Side-chain swaps in a nanobody against a SnoaL-like protein

The target is a SnoaL-like domain-containing protein.

Target sequence: MTSSASIPSLDGRRFTMVSSTTSVVDADAPSEFVYREKDGAIWGDYSGDTVTFGRFVGTRTGDTIWVSFVHVLAADGTVVTGNGESELELTDDGRIRLVEHYEMHDLPQLSVCEEPAAA

Starting nanobody, numbered sequentially along the chain: EVQLVESGGGLVQPGRSLTLSCAASGFTVSKSAMGWYRQAPGKQRELVALINSDTTQYADSVKGRFTISRDNAKNSIYLQMNSLRPEDTALYYCAKFLPVPWYYDDDDQAYWGQGTQVTVSS

Computed backbone of the complex, before any changes:
Amino acid sequence: MTSSASIPSLDGRRFTMVSSTTSVVDADAPSEFVYREKDGAIWGDYSGDTVTFGRFVGTRTGDTIWVSFVHVLAADGTVVTGNGESELELTDDGRIRLVEHYEMHDLPQLSVCEEPAAA
Amino acid sequence: EVQLVESGGGLVQPGRSLTLSCAASGFTVSKSAMGWYRQAPGKQRELVALINSDTTQYADSVKGRFTISRDNAKNSIYLQMNSLRPEDTALYYCAKFLPVPWYYDDDDQAYWGQGTQVTVSS
């Protein structure tokens, strides 16, 4: 069992990108992610304006997740694969945040996804 | 449709300066992440500067010498290149990044302009 301060399971949770060093996020049409989690395994699907469809699979160790992904670009149907590593955080109101650091031609980048605020 | 038109390249002596311009149409530059790439003959294309909102980033090879900036009224971005070196010789491209959710090779992450040649030679 996790401690009382542990970040909860991602299973059944939805996330959208809220900031990125390589994009200005459009709040009306963000990429949407659906996560599953069981026994340290992470997987799910996503789509958005620039991605027709994507899937990921990976693992969770504590508050770190690592995924391999594949997606189809909406612009031309190119299939893209890669890897991502995110740290999990909780917001003050209890939503889960995923923070990914990565590099683009040796330049550090940052992407942040969060659960949507309650309607 | 998205269009990016670079200008300002040329032949200059080492130690001199150039300013590159990129006029954008089909989108608003203030609402996009934008950058400058360069490609020298026989080399991979590299990102040299990035601007997103109020944040800028630079490749180590140009840090302190190049400055990226944006003029929202002209819907344009610029690259001020100071203390130019022969190693800066390249075709320079303006780029608009696609907002994708995961990292991958950035050749697929952007719309590109035609490029403007910068040649630094004695």

Every structure and binding outcome here comes from computation, and none has been measured in an experiment.

1. The predicted affinity of the F97M+L98N+Y104W variant, set against the starting template, comes out about even. The starting nanobody has no reliable modelled position on the target, so there are no old contacts to compare. In the variant's CDR3 loop, Met97 rests against target Thr22 and Met104, Asn98 hydrogen-bonds to target Thr50, and Trp104 finds no lasting partner. Plausible contacts alone do not make an improvement, and the template stays.

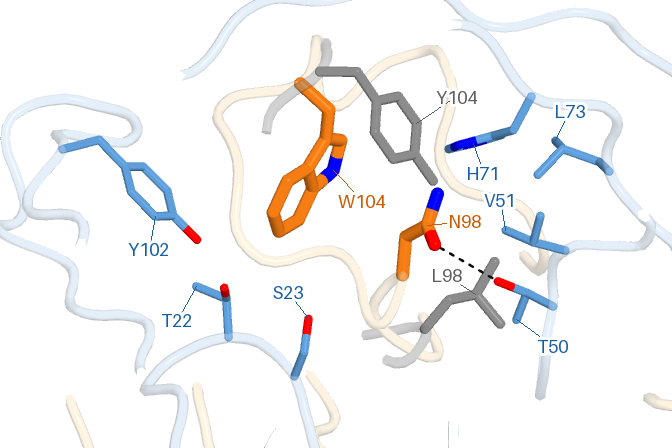
L98N and Y104W are shown with target Thr50, His71 and Leu73, with old side chains gray, new ones orange and target residues blue. Only one of the repeated predictions is pictured each time, with dashes for its possible hydrogen bonds; the discussion ignores those that don't recur across predictions.

2. Following K31T+N52R+D106N, the nanobody is predicted to bind more weakly. The swaps remove a positive charge from CDR1, add one to CDR2 and neutralize an acid in CDR3. Neither design can be placed on the target with confidence, so contacts cannot explain the decline, and the swaps are dropped.

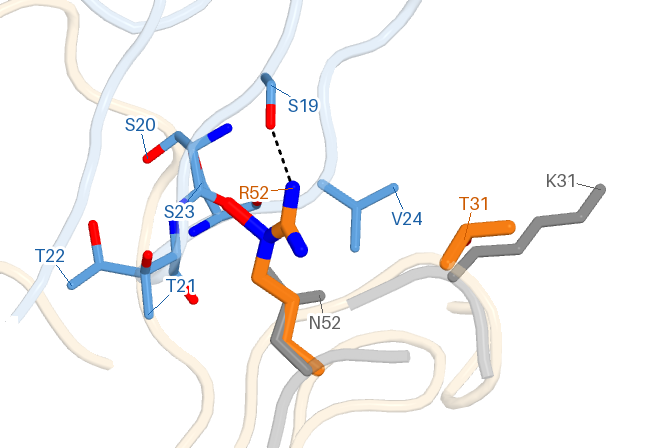
N52R and K31T are shown with the target stretch from Ser19 to Val24.

3. Next to the template, the K31R+F97I+Y103R variant is expected to bind better. A defined complex now appears. In CDR1, Arg31 forms a salt bridge with target Asp26. In CDR3, Arg103 lies against target Tyr102, a pairing that suits arginine's flat, charged end, while Ile97 only grazes target Thr22 and Met104. The swaps share the credit, and all three enter the new template.

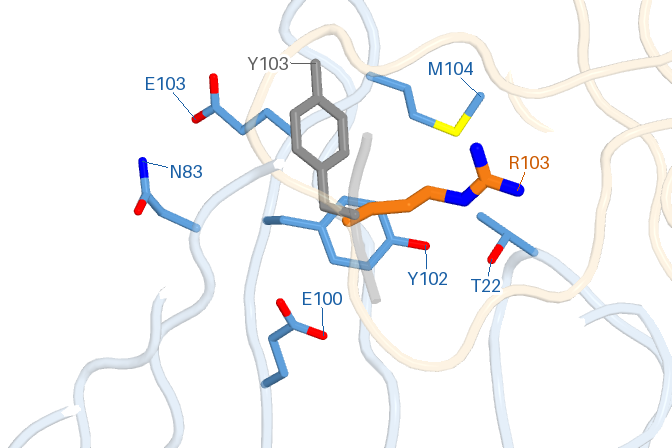
Y103R is shown with target Asn83, Glu100, Tyr102 and Glu103.

4. The computed affinity of the V100F+Q109L variant comes out ahead of the template's. In CDR3, Val100 reaches only target His71, whereas Phe100 also meets target Phe33, Tyr46 and Phe69. Further along the loop, Gln109 brushes target Val80, but Leu109 settles against both it and target Leu73. Either swap may help by covering nonpolar surface, although contacts also shift elsewhere. Both are carried forward.

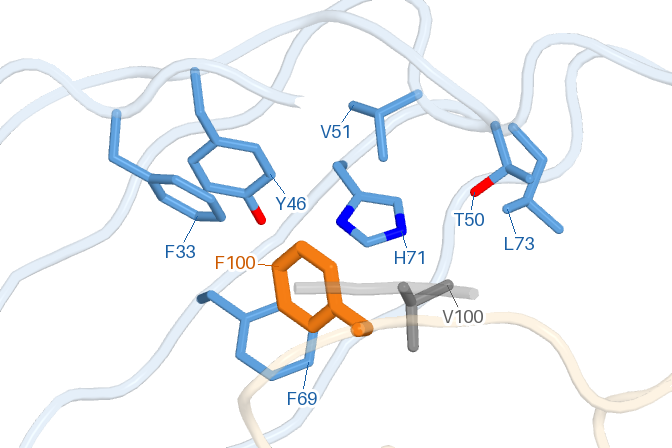
V100F is shown with target Phe33, Tyr46, Phe69 and His71.

5. Following L98P+F100M, modelled binding is weaker. In CDR3, Pro98 keeps only a faint touch on target Thr50 and Leu73, where leucine sits snugly. Met100 retains target Tyr46 and His71 and adds a backbone hydrogen bond to target Ser111, but gives up target Phe33 and Phe69. Binder Trp102 also loses its bond to target Ser86, suggesting a change in how the loop sits. The template is kept.

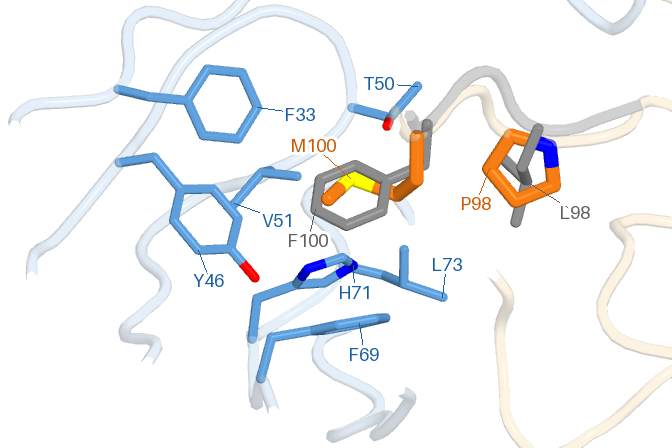
F100M and L98P are shown with target Tyr46, Thr50, His71 and Leu73.

6. Next to the template, the P99S+F100T variant is predicted to bind far worse. Ser99 makes hydrogen bonds to target Ser23 and Thr50, which Pro99 simply leans on. Thr100, however, only skims the target where Phe100 nests among aromatic rings. Binder Trp102 and Tyr104 lose their bonds to target Ser86 and His71, respectively. The new polar contacts apparently cannot repay this disturbance of CDR3, and neither swap survives.

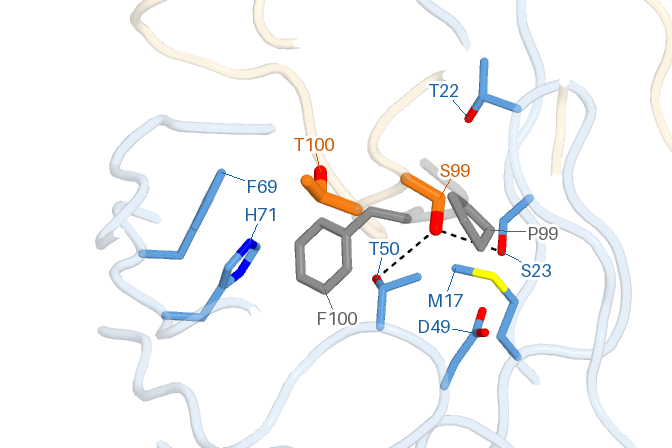
F100T and P99S are shown with target Met17, Ser23, Thr50 and His71.

7. The predicted affinity of the R31H+N52Y variant falls behind the template's. In CDR1, the shorter, mostly neutral His31 loses the salt bridge to target Asp26. In CDR2, Asn52 hydrogen-bonds to the backbone of target Ser20, Thr21 and Ser23, whereas bulky Tyr52 merely rests on Thr21. Either loss of polar anchoring could account for the decline, and the template stands.

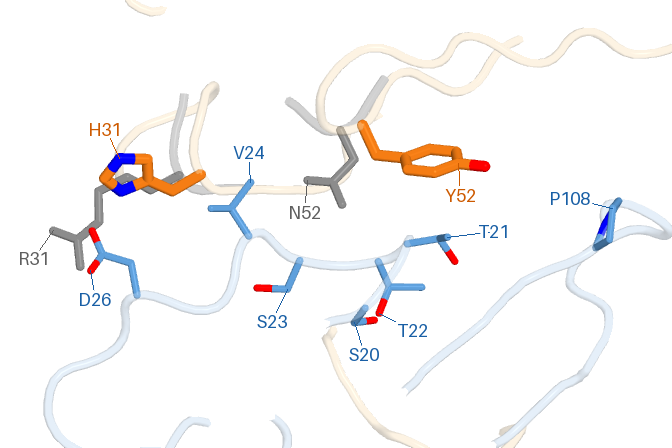
N52Y and R31H are shown with target Ser20, Thr21, Ser23 and Asp26.

8. Following Y58R+F100G+W102Y, the nanobody is expected to bind about as strongly as before. Position 58 in CDR2 hardly reaches target Leu107 with either side chain. Gly100 surrenders phenylalanine's aromatic contacts, but neighboring Pro101 picks up target Tyr46 and Phe69. The binder's new Tyr102 keeps much of tryptophan's seat, including target Val67, Phe69 and Gly84, and bonds to target Tyr35 in place of Ser86. The ring at binder position 100 thus seems dispensable in some settings. The template is unchanged.

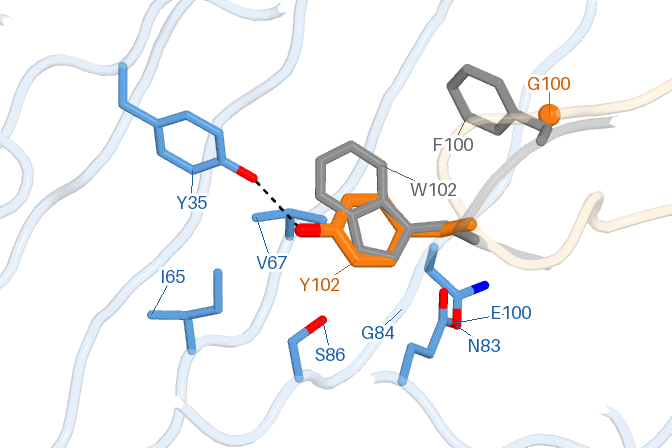
W102Y and F100G are shown with target Tyr35, Val67, Gly84 and Ser86.

9. Next to the template, the F100T+R103Y+L109Q variant binds far worse in the prediction. All three swaps lie in CDR3. Thr100 leaves the target's aromatic cluster, and Gln109 loses leucine's hold on target Leu73 and Val80. Tyr103 still lies against target Tyr102, but lacks Arg103's hydrogen bonds to the backbone of target Asn83 and Glu103. With several supports removed together, the blame cannot be divided, and the variant is discarded.

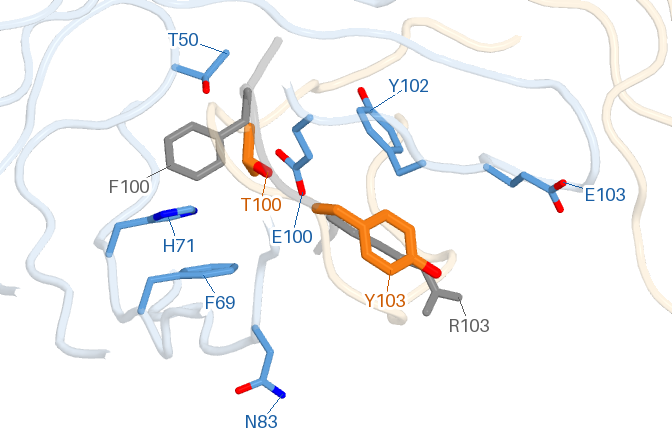
F100T and R103Y are shown with target Thr50, Asn83, Glu100 and Tyr102.

10. The computed affinity of the F100T+Y111Q variant comes out far behind. In the template's CDR3, Phe100 meets the aromatic cluster and Tyr111 covers target Ala75. With smaller polar residues at both sites, the nanobody has no dependable placement. Thr100 has now appeared in three large declines, which casts suspicion on it, though it is never tested alone. The template stays.

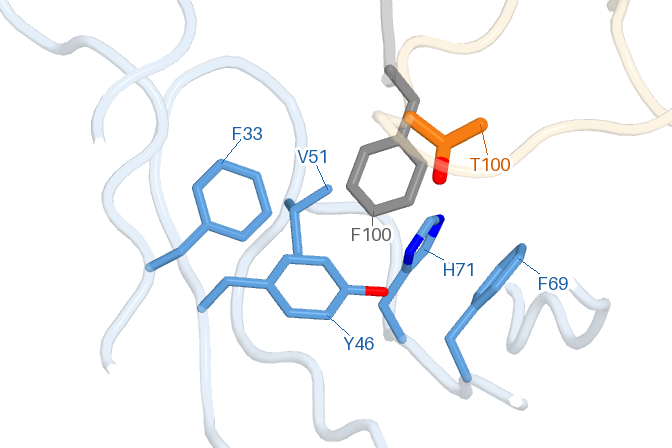
F100T is shown with target Phe33, Tyr46, Phe69 and His71.

11. Following N52H+F100M, predicted binding is far weaker. The swaps replace the CDR2 amide that bonds to the target backbone around Thr21 and the CDR3 ring that sits in the aromatic cluster. No trustworthy complex emerges, so the new contacts are unknown. Together with step 7, this hints that binder position 52 prefers a compact amide to a ring. Neither swap is kept.

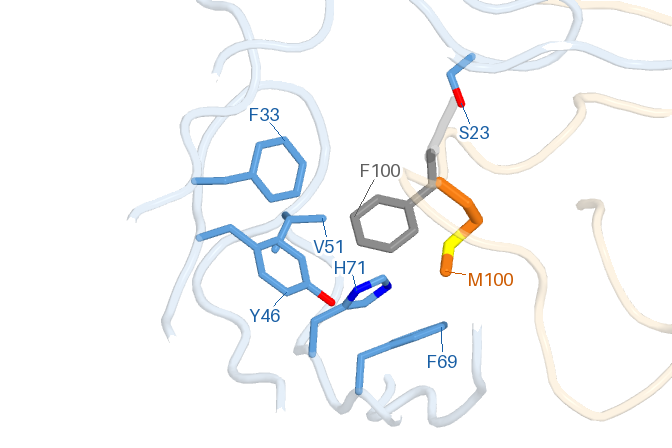
F100M is shown with target Ser23, Phe33, Tyr46 and His71.

12. Next to the template, the R31L+W102S variant is expected to bind far worse. Leucine cannot form Arg31's salt bridge to target Asp26. Serine is much too small to replace binder Trp102, which touches target Phe33, Phe56, Val67, Phe69, Gly84 and Glu100. An emptied pocket is a reasonable explanation, but the variant's position is uncertain and the lost charge may matter too. Both swaps are dropped.

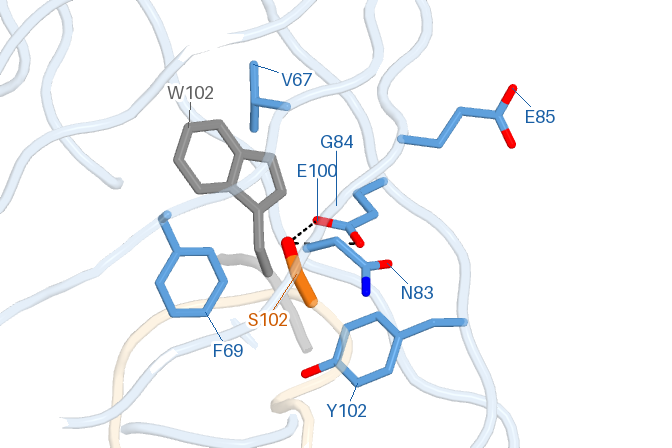
W102S is shown with target Val67, Phe69, Gly84 and Glu100.

13. The modelled affinity of the A33S+P101Y+D108S variant trails the template's. In CDR1, Ser33 trades alanine's packing on target Thr22 for a bond to its backbone. In CDR3, Tyr101 bonds to target Ser86 but abandons proline's contacts with target Met17 and Phe33, while Ser108 loses Asp108's hydrogen bond to target His105. Packing also thins at binder Leu50, Ile97 and Pro99, so the new bonds seem not to cover the losses. The template remains.

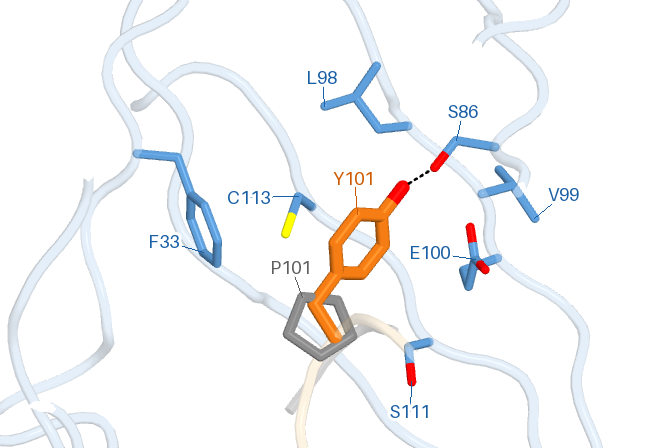
P101Y is shown with target Phe33, Ser86, Glu100 and Cys113.

14. Following Q57W+Y104M, the nanobody is predicted to bind far more weakly. In CDR2, Trp57 stays on target Leu107 but lacks glutamine's bond to the backbone of target Pro108. In CDR3, Met104 keeps target Phe69 and Val80 but loses tyrosine's packing and hydrogen bond with target His71. Binder Trp102's bond to target Ser86 goes too. Nonpolar contact alone appears insufficient here, and the variant is set aside.

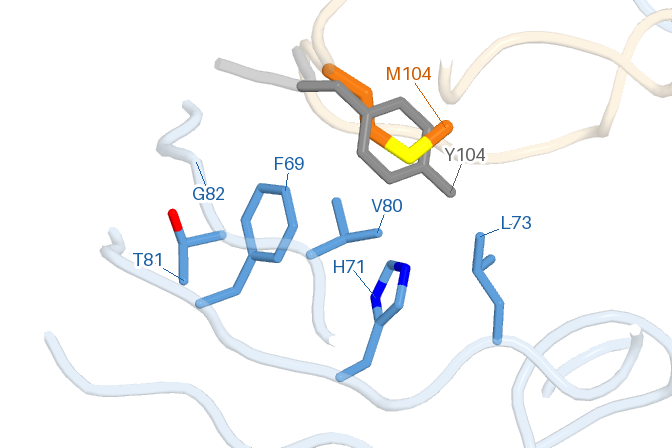
Y104M is shown with target Phe69, His71 and Val80.

15. Next to the template, the S32Y+P99Y+R103K variant is computed to bind worse. Tyr32 in CDR1 finds no stable partner, where serine grazes target Val24. In CDR3, Lys103 preserves arginine's contacts, but Tyr99 moves to target Met17, leaving proline's place on target Ser23 and Thr50. Neighboring Pro101 and Trp102 also lose contacts, so the rigid Pro99 may help shape the loop, though this step does not isolate it. The template is retained.

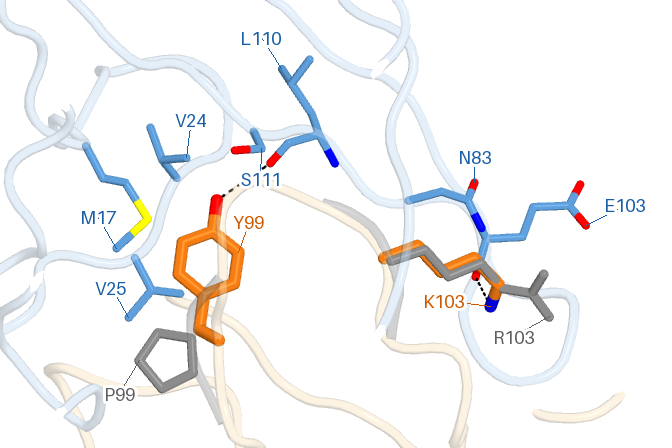
R103K and P99Y are shown with target Met17, Val24, Asn83 and Glu103.

16. The predicted affinity of the L50N+Q57D variant comes out roughly level with the template's. In CDR2, Asn50 touches target Leu107 in place of leucine's partner, target Met104, and Asp57 loses glutamine's contacts altogether. Binder Tyr37 and Ile97 gain contacts with target His105, perhaps in compensation. This tolerance suggests that step 14 suffers from losing Tyr104 or adding Trp57's bulk, more than from losing Gln57's bond. The swaps are not adopted.

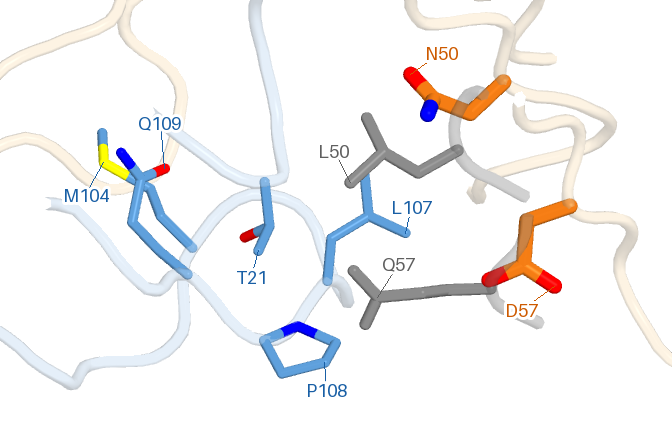
L50N and Q57D are shown with target Met104, Leu107 and Pro108.

17. Following W102Q+Y111A, expected binding is weaker. In CDR3, Gln102 still touches target Phe69 and hydrogen-bonds to target Glu100, but no longer reaches target Phe33, Phe56 or Val67. Ala111 loses tyrosine's contact with target Ala75. Read alongside steps 8 and 12, this suggests that the pocket around binder position 102 prefers a large ring to a smaller polar group. The template stays.

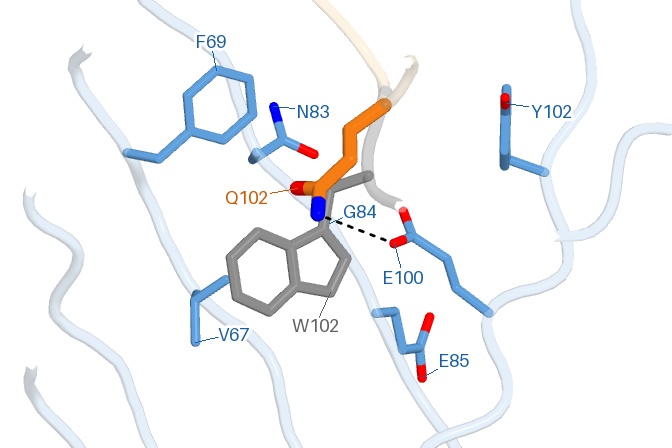
W102Q is shown with target Val67, Phe69, Gly84 and Glu100.

18. Next to the template, the L98I+F100R variant is predicted to bind better. Ile98 keeps target Leu73 and releases target Thr50. Arg100 leaves phenylalanine's aromatic cluster to lie against target Tyr102, and its backbone bonds to that residue and target Thr22. Binder Pro101 now meets target His71 and Ser111, while binder Asp107 bonds to the backbone of target His105. The gain may come from this reseating of CDR3, and both swaps are kept.

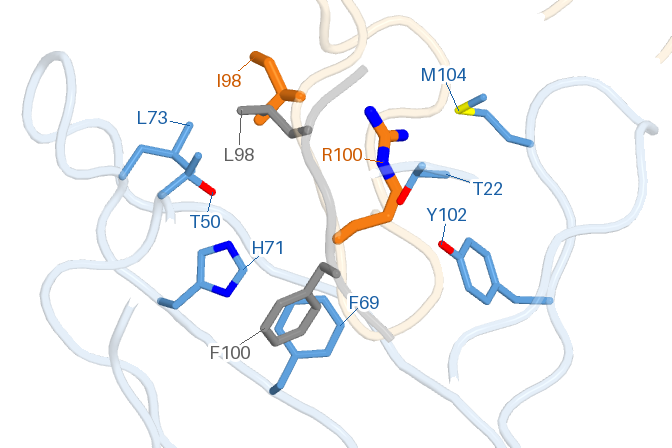
F100R and L98I are shown with target Thr22, His71, Leu73 and Tyr102.

The best design overall is the product of step 18. It differs from the start by K31R+F97I+L98I+V100R+Y103R+Q109L and is predicted to bind far better, with a confidently modelled interface.

Final sequence: EVQLVESGGGLVQPGRSLTLSCAASGFTVSRSAMGWYRQAPGKQRELVALINSDTTQYADSVKGRFTISRDNAKNSIYLQMNSLRPEDTALYYCAKIIPRPWRYDDDDLAYWGQGTQVTVSS

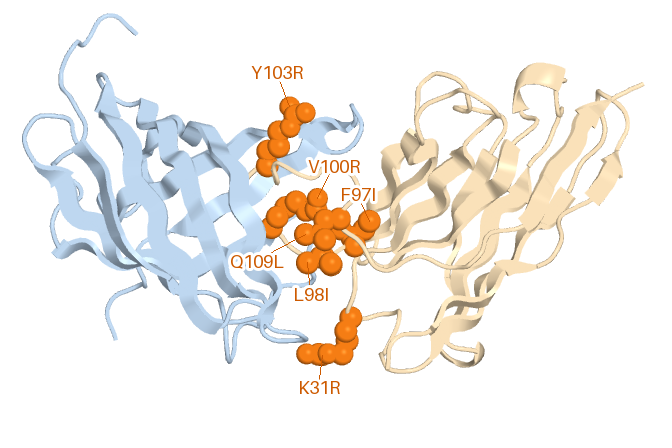
The final complex is shown with the target pale blue, the binder pale orange and the side chains that differ from the start as orange spheres.

The predictions favor a binder whose CDR3 carries most of the interface. Binder position 102 suits a large aromatic side chain, with tryptophan filling the pocket lined by target Phe33, Tyr46, Phe56, Val67 and Phe69 and bonding to target Ser86. Position 104 suits a ring that can hydrogen-bond to target His71. Arginines at 100 and 103 lie against target Tyr102, prolines at 99 and 101 probably hold the loop's shape, and aliphatic residues at 97, 98 and 109 cover target Met104, Leu73 and Val80. Aspartates at 105, 107 and 108 add hydrogen bonds to target Thr81 or His105.

Outside CDR3, the predictions favor arginine at binder position 31, facing target Asp26, and asparagine at 52, along the target backbone near Thr21. Binder positions 50, 57 and 58 look more forgiving, although Trp57 appears in a large decline. Position 100 accepts phenylalanine, arginine or even glycine in suitable company, but every variant with threonine or methionine there fares worse. Since the swaps always come in groups, each preference is an inference. On that basis, the predictions argue against those two residues at 100, rings at 52, small polar residues at 102, loss of the charge at 31, and replacement of the CDR3 prolines.